Student: The target is the FMN reductase (NADH) NtaB from Mycobacteriales, and the starting design is a 76-residue minibinder.

Target: MRRRPVRLGMAEHDTAQGAAAFESLVSLLDYPMFIVTTRAGDQQAGCLVGFSSQTSINPPRFLVGLSRRNRTFAVAAEATHLAVHVLPREELPVARLFGGETGDDTDKFAQCTWHAGPEGLPILDAAESWFVGRITHRFDVGDHVGHLLEPVAGSAPDELRELISFSDVRDVDPGHDA

Starting design: GENEEIEEIQKELDELLEKYGDEMSDEMLMLYAFGGIYAVRGLRTKNPEAKKYFRALAQAKLDELKEKVREMEAAR

Here is the predicted structure of the unmutated complex.
Amino acid sequence: MRRRPVRLGMAEHDTAQGAAAFESLVSLLDYPMFIVTTRAGDQQAGCLVGFSSQTSINPPRFLVGLSRRNRTFAVAAEATHLAVHVLPREELPVARLFGGETGDDTDKFAQCTWHAGPEGLPILDAAESWFVGRITHRFDVGDHVGHLLEPVAGSAPDELRELISFSDVRDVDPGHDA
Amino acid sequence: GENEEIEEIQKELDELLEKYGDEMSDEMLMLYAFGGIYAVRGLRTKNPEAKKYFRALAQAKLDELKEKVREMEAAR
């Protein structure tokens, strides 16, 4: 009787080639980037986020995914609200700061200007537009947790300037590092 | 028209979230979220063929979510 073929080796080969192709594809994609901040008790955190989408127009709802490995996720797990920031391209250094270029601890807030906003959340002064959303639901999405938000406060200009996208903050992909 | 149908899908998704959201599994919340995303995309696109596809995708997610809700209610 013939046993099942050894799939680990073949699956690893196909998966490795598929994974490499996928990684090359996503390095070419472009999409808007946001800075998310939050606060729980005396802890505050923030990070650069690309995992987001509006999920409803009426009522307005917005989805933000936070990586489980990010300190911002750990603080958000104890929080009630998130602040979502849109930065103009001129504020790229602030986006790089929150993307982890200076580290992943709370000293990011010592290296930029910010003020306490709705619900006590840190609002970055560099942001041209922002909103604060109440976290209504959380759910697993692989290595990220989705946070469904109900916008409750915000600030936006009449017009937005050119915004920061993934291509502006792409640190290193494998081809560039060589 | 198409927008009114998509708006009805969005309304039904919201009603399910309001009524059952605290009881929804992660799978059900994902169905809600994707249904919502497709409805938003359908409402914002100006391409009539894309609008038709997003309406169909949003409707499919709503139908799946309704089925999960019925299963949840039957288990009570």

How does the binder sit?

Tutor: Two of its helices lie against the target's strands and a neighbouring loop. Helix 1 meets target residues S56 to P59, R61 and H137. Helix 2 runs from the target's F139 across to S53 through I57. All structures and outcomes here are computed by a model, not measured.

Student: The binder's L29 rests against the target's H137 and F139. What does L29K do?

Tutor: The mutant ranks lower than the starting design. K29 keeps F139 and hydrogen-bonds to the target's R138 backbone, but leaves H137. The binder's D26 and M30 lose F139, while its Y32 gains F139 and gives up a bond to R61. The new bond probably cannot repay the disturbed packing.

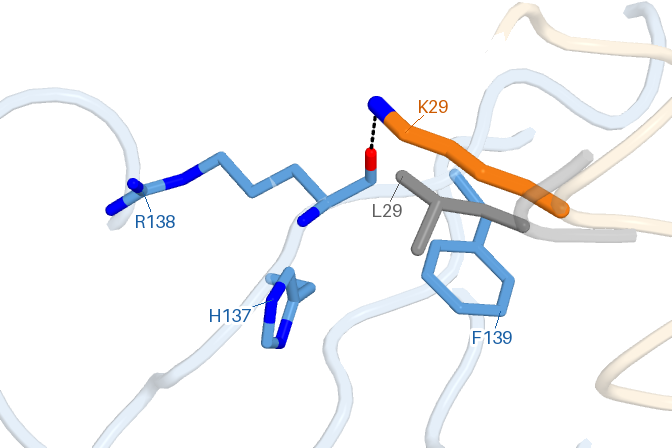
L29K beside target H137, R138 and F139, with the old side chain gray, the new one orange and the target's residues blue. The close-ups each come from a single predicted structure, whose polar contacts are dashed; the discussion ignores those that don't recur across predictions.

Student: The binder's D26 touches the target's F139 and sits near D140, another negative charge. What about D26L?

Tutor: It is expected to be a much weaker binder, and the model finds no reliable placement for it. Leucine removes the charge repulsion, but may be too bulky or too nonpolar beside D140.

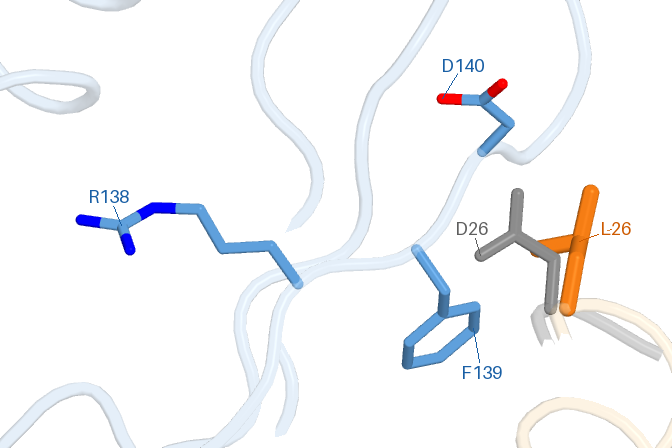
D26L laid onto the earlier design's pose, near target R138, F139 and D140.

Student: G36 on helix 2 only grazes the target's T55. How does G36Y fare?

Tutor: It ranks far lower, with no dependable pose. Glycine may let the helix lie close to the target's strand, leaving no room for a ring.

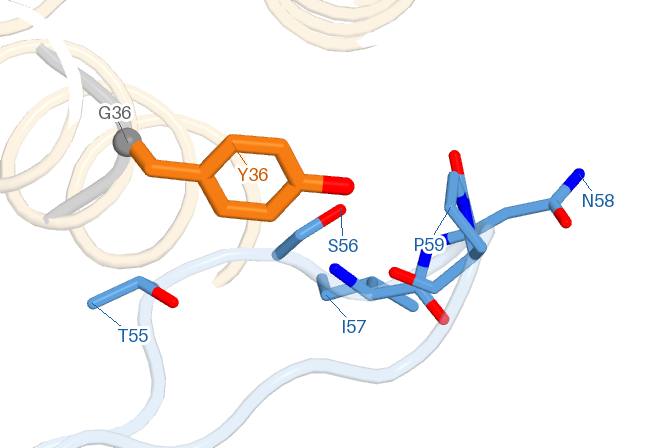
G36Y overlaid on the earlier pose, with target T55 through P59.

Student: And D26S/Y32I? The binder's D26 is still by F139 and D140, while its Y32 hydrogen-bonds to the target's R61 and leans on L148.

Tutor: This mutant is expected to be a stronger binder and becomes the best design so far. S26 keeps F139 and hydrogen-bonds to the D140 backbone, I32 only brushes L148, and the binder's Q10 gains a bond to the target's S56. Trading repulsion for a hydrogen bond plausibly helps, but the two changes come together, so neither can take the credit alone.

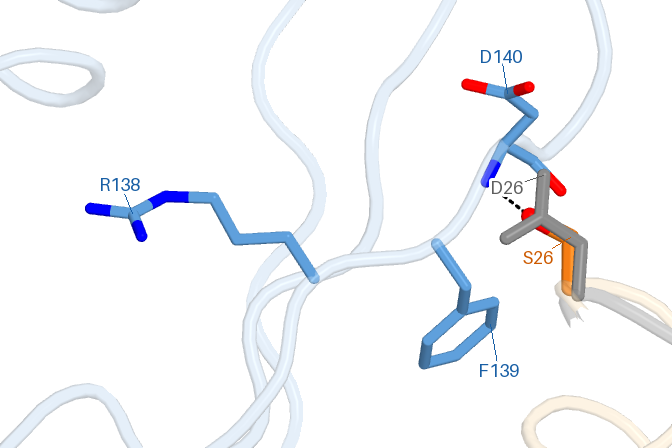
D26S with target R138, F139 and D140.

Student: The binder's Q10 bonds to the target's S56 and the backbone of I57 and N58, and G36 is just within reach of T55. What happens with Q10T/G36L?

Tutor: It ranks far below the best design so far, and its position on the target is uncertain. Threonine may be too short for glutamine's bonds, and leucine may crowd the strand as tyrosine seemed to. Either could be responsible.

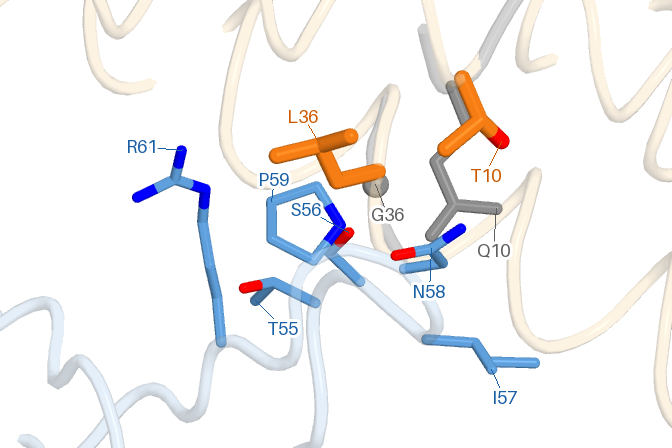
Q10T/G36L placed on the earlier pose, with target T55 through P59 and R61.

Student: The binder's I32 has only that light contact with the target's L148. What of I32S?

Tutor: The ranking is about the same, so isoleucine stays. S32 makes no lasting contact with the target, which suggests that I32 adds little to the interface.

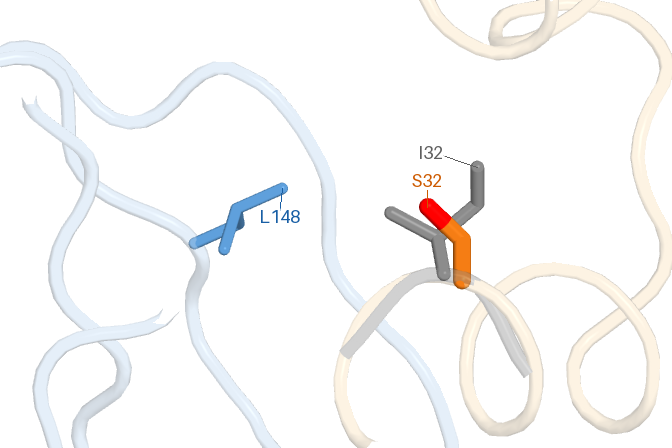
I32S near target L148.

Student: What if Q10F replaces the binder's glutamine that bonds to target S56, I57 and N58?

Tutor: A much weaker binder is expected. F10 lies against S56 and I57, but its ring cannot make those hydrogen bonds. This stretch of the target seems to need a polar partner more than added surface.

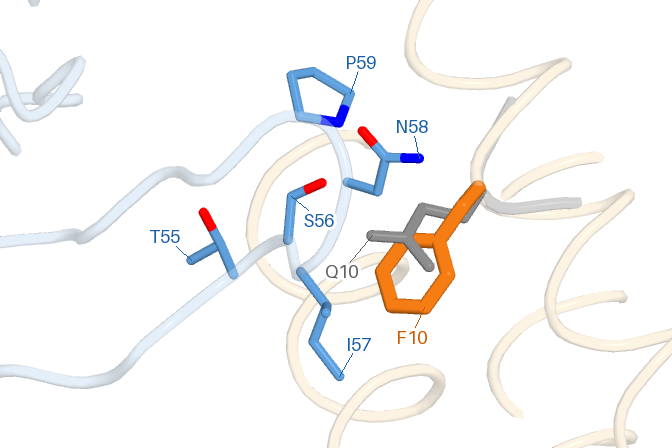
Q10F alongside target T55 through P59.

Student: On helix 1, L17 nestles against the target's R61 and H137, and E18 just reaches R61. How does L17H/E18Q compare?

Tutor: It ranks far lower, and no trustworthy pose emerges. Histidine may fit leucine's place poorly, and glutamine removes a negative charge near the arginine. Their effects cannot be separated here.

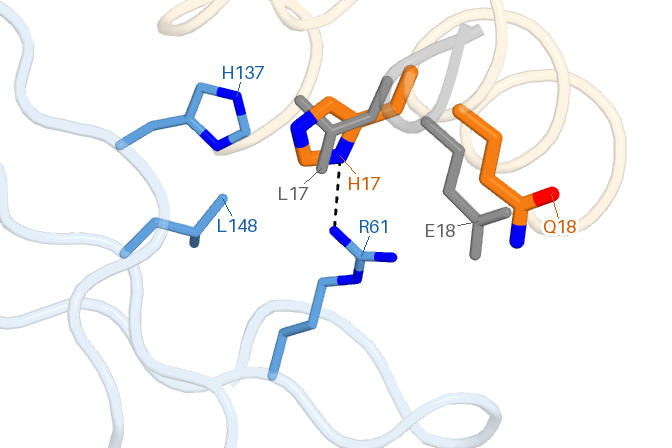
L17H/E18Q with target R61, H137 and L148.

Student: The binder's S26 touches the target's F139 and bonds to the D140 backbone. What does S26A give?

Tutor: The mutant is expected to be a far weaker binder. A26 hardly contacts either residue. Since alanine is serine without its hydroxyl, that group and its hydrogen bond probably matter a great deal.

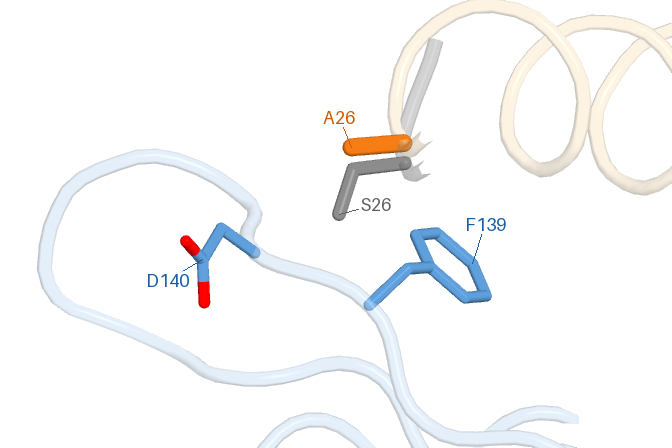
S26A next to target F139 and D140.

Student: A33 on helix 2 sits against the target's F139. What about A33L?

Tutor: That one ranks far lower. L33 reaches the target's T55 and L63 as well as F139, and the binder's M30 picks up V141, but S26 loses its contact with F139. The larger side chain may shift the helix out of a better fit, despite touching more of the target.

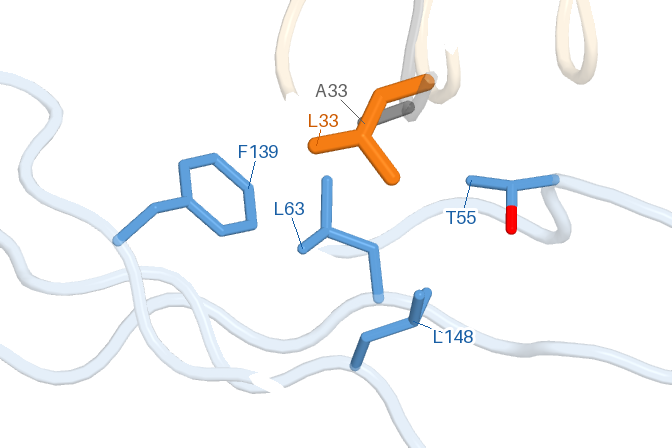
A33L among target T55, L63, F139 and L148.

Student: The binder's F54, on helix 3, has no consistent contact with the target. How does F54Y do?

Tutor: It ranks higher and is carried forward as the best design so far. Y54 makes no consistent contact either, so the interface does not explain the gain. An effect on the binder's own fold is possible, but that is a guess.

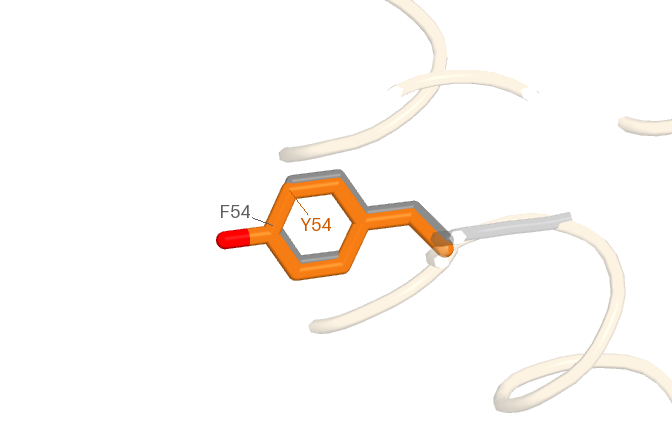
F54Y, with no target residue close enough to be drawn.

Student: The binder's Q10 bonds to target S56 and the I57 backbone, and its S26 touches F139 and bonds to the D140 backbone. What about Q10A/S26T?

Tutor: This mutant is expected to be a much weaker binder. A10 loses hold of the target, T26 touches D140 without the hydrogen bond, and the binder's A33 slips off F139. Losing polar anchors at both sites is the likely cause, though each one's share is unknown.

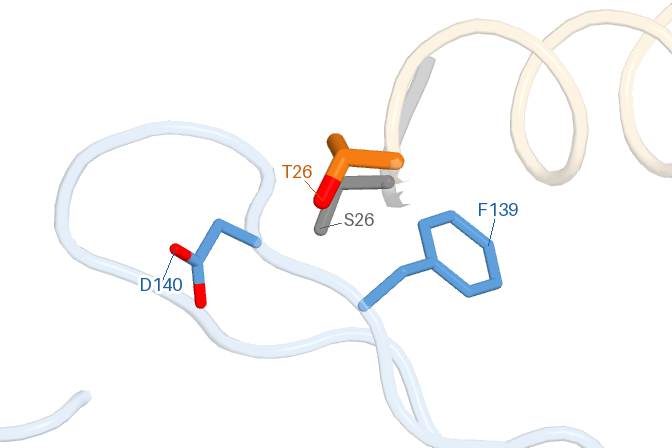
S26T beside target F139 and D140.

Student: The binder's I37 lies over the target's S53 and T55. What does I37V change?

Tutor: Very little in the ranking, and I37 is kept. V37 holds T55 but no longer reaches S53, so that extra contact appears dispensable.

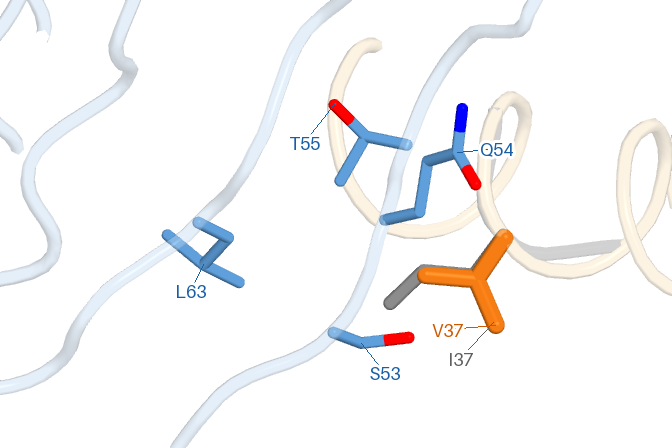
I37V with target S53, Q54, T55 and L63.

Student: The binder's D14 touches the target's P59 and forms a salt bridge with R61. How does D14N come out?

Tutor: It is expected to be a stronger binder, making it the best design so far. N14 stays against P59 and hydrogen-bonds to both S56 and R61. Its amide can donate as well as accept hydrogen bonds, and linking two target residues may be worth more here than the charge pair.

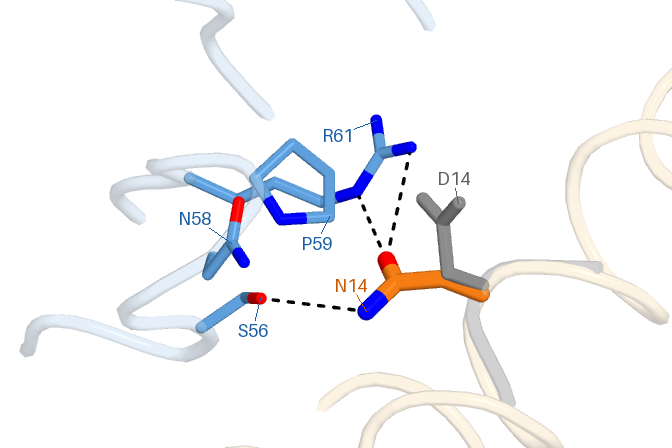
D14N with target S56, N58, P59 and R61.

Student: The binder's L29 rests on target H137 and F139, and its A33 now only skims T55, L63 and F139. What about L29S/A33K?

Tutor: It ranks far lower, and the model cannot place it with confidence. Serine likely gives up leucine's packing, while lysine puts a long, charged side chain into a tight, largely nonpolar spot. Either or both may be at fault.

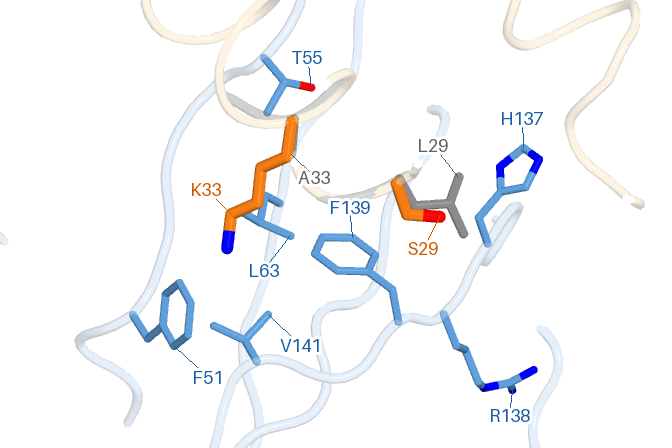
L29S/A33K superposed on the earlier pose, near target T55, L63, H137, F139 and V141.

Student: Which design is the best overall?

Tutor: The one carrying D14N/D26S/Y32I/F54Y. It ranks far higher than the start, and its interface is predicted with confidence.

Final design: GENEEIEEIQKELNELLEKYGDEMSSEMLMLIAFGGIYAVRGLRTKNPEAKKYYRALAQAKLDELKEKVREMEAAR

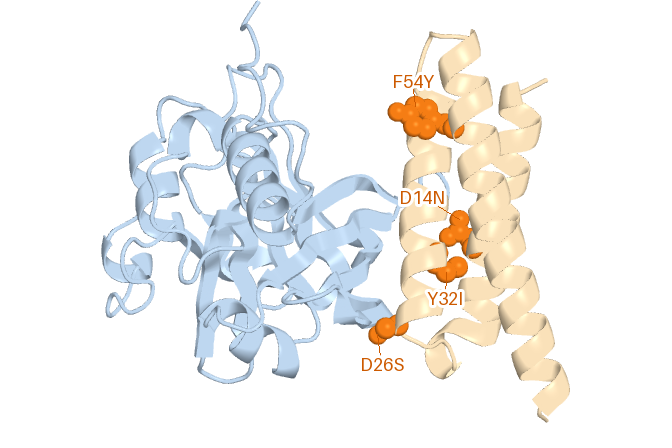
The whole final complex, with the target pale blue, the binder pale orange and the side chains that differ from the start as orange spheres.

Student: So what does this target want from a binder?

Tutor: The predictions favor polar anchors at both ends of a closely packed patch. At one end, the binder's Q10 and N14 hydrogen-bond to the target's S56, loop backbone and R61, and E18 pairs with R61 in the final model. At the other, a small serine at binder position 26 bonds to the D140 backbone.

Between them, nonpolar side chains do the packing: the binder's L17 against R61 and H137, L29 and M30 against F139, and I37 against T55, where valine serves about as well. The binder's V40, L43 and R44 also cover the target's Q54 to I57, though they are untested. Position 32 accepts isoleucine or serine, and tyrosine is favored at binder position 54 for unclear reasons.

The predictions argue against bulk at binder positions 33 and 36, lysine at 29, and nonpolar replacements for the hydrogen-bonding side chains at 10 and 26.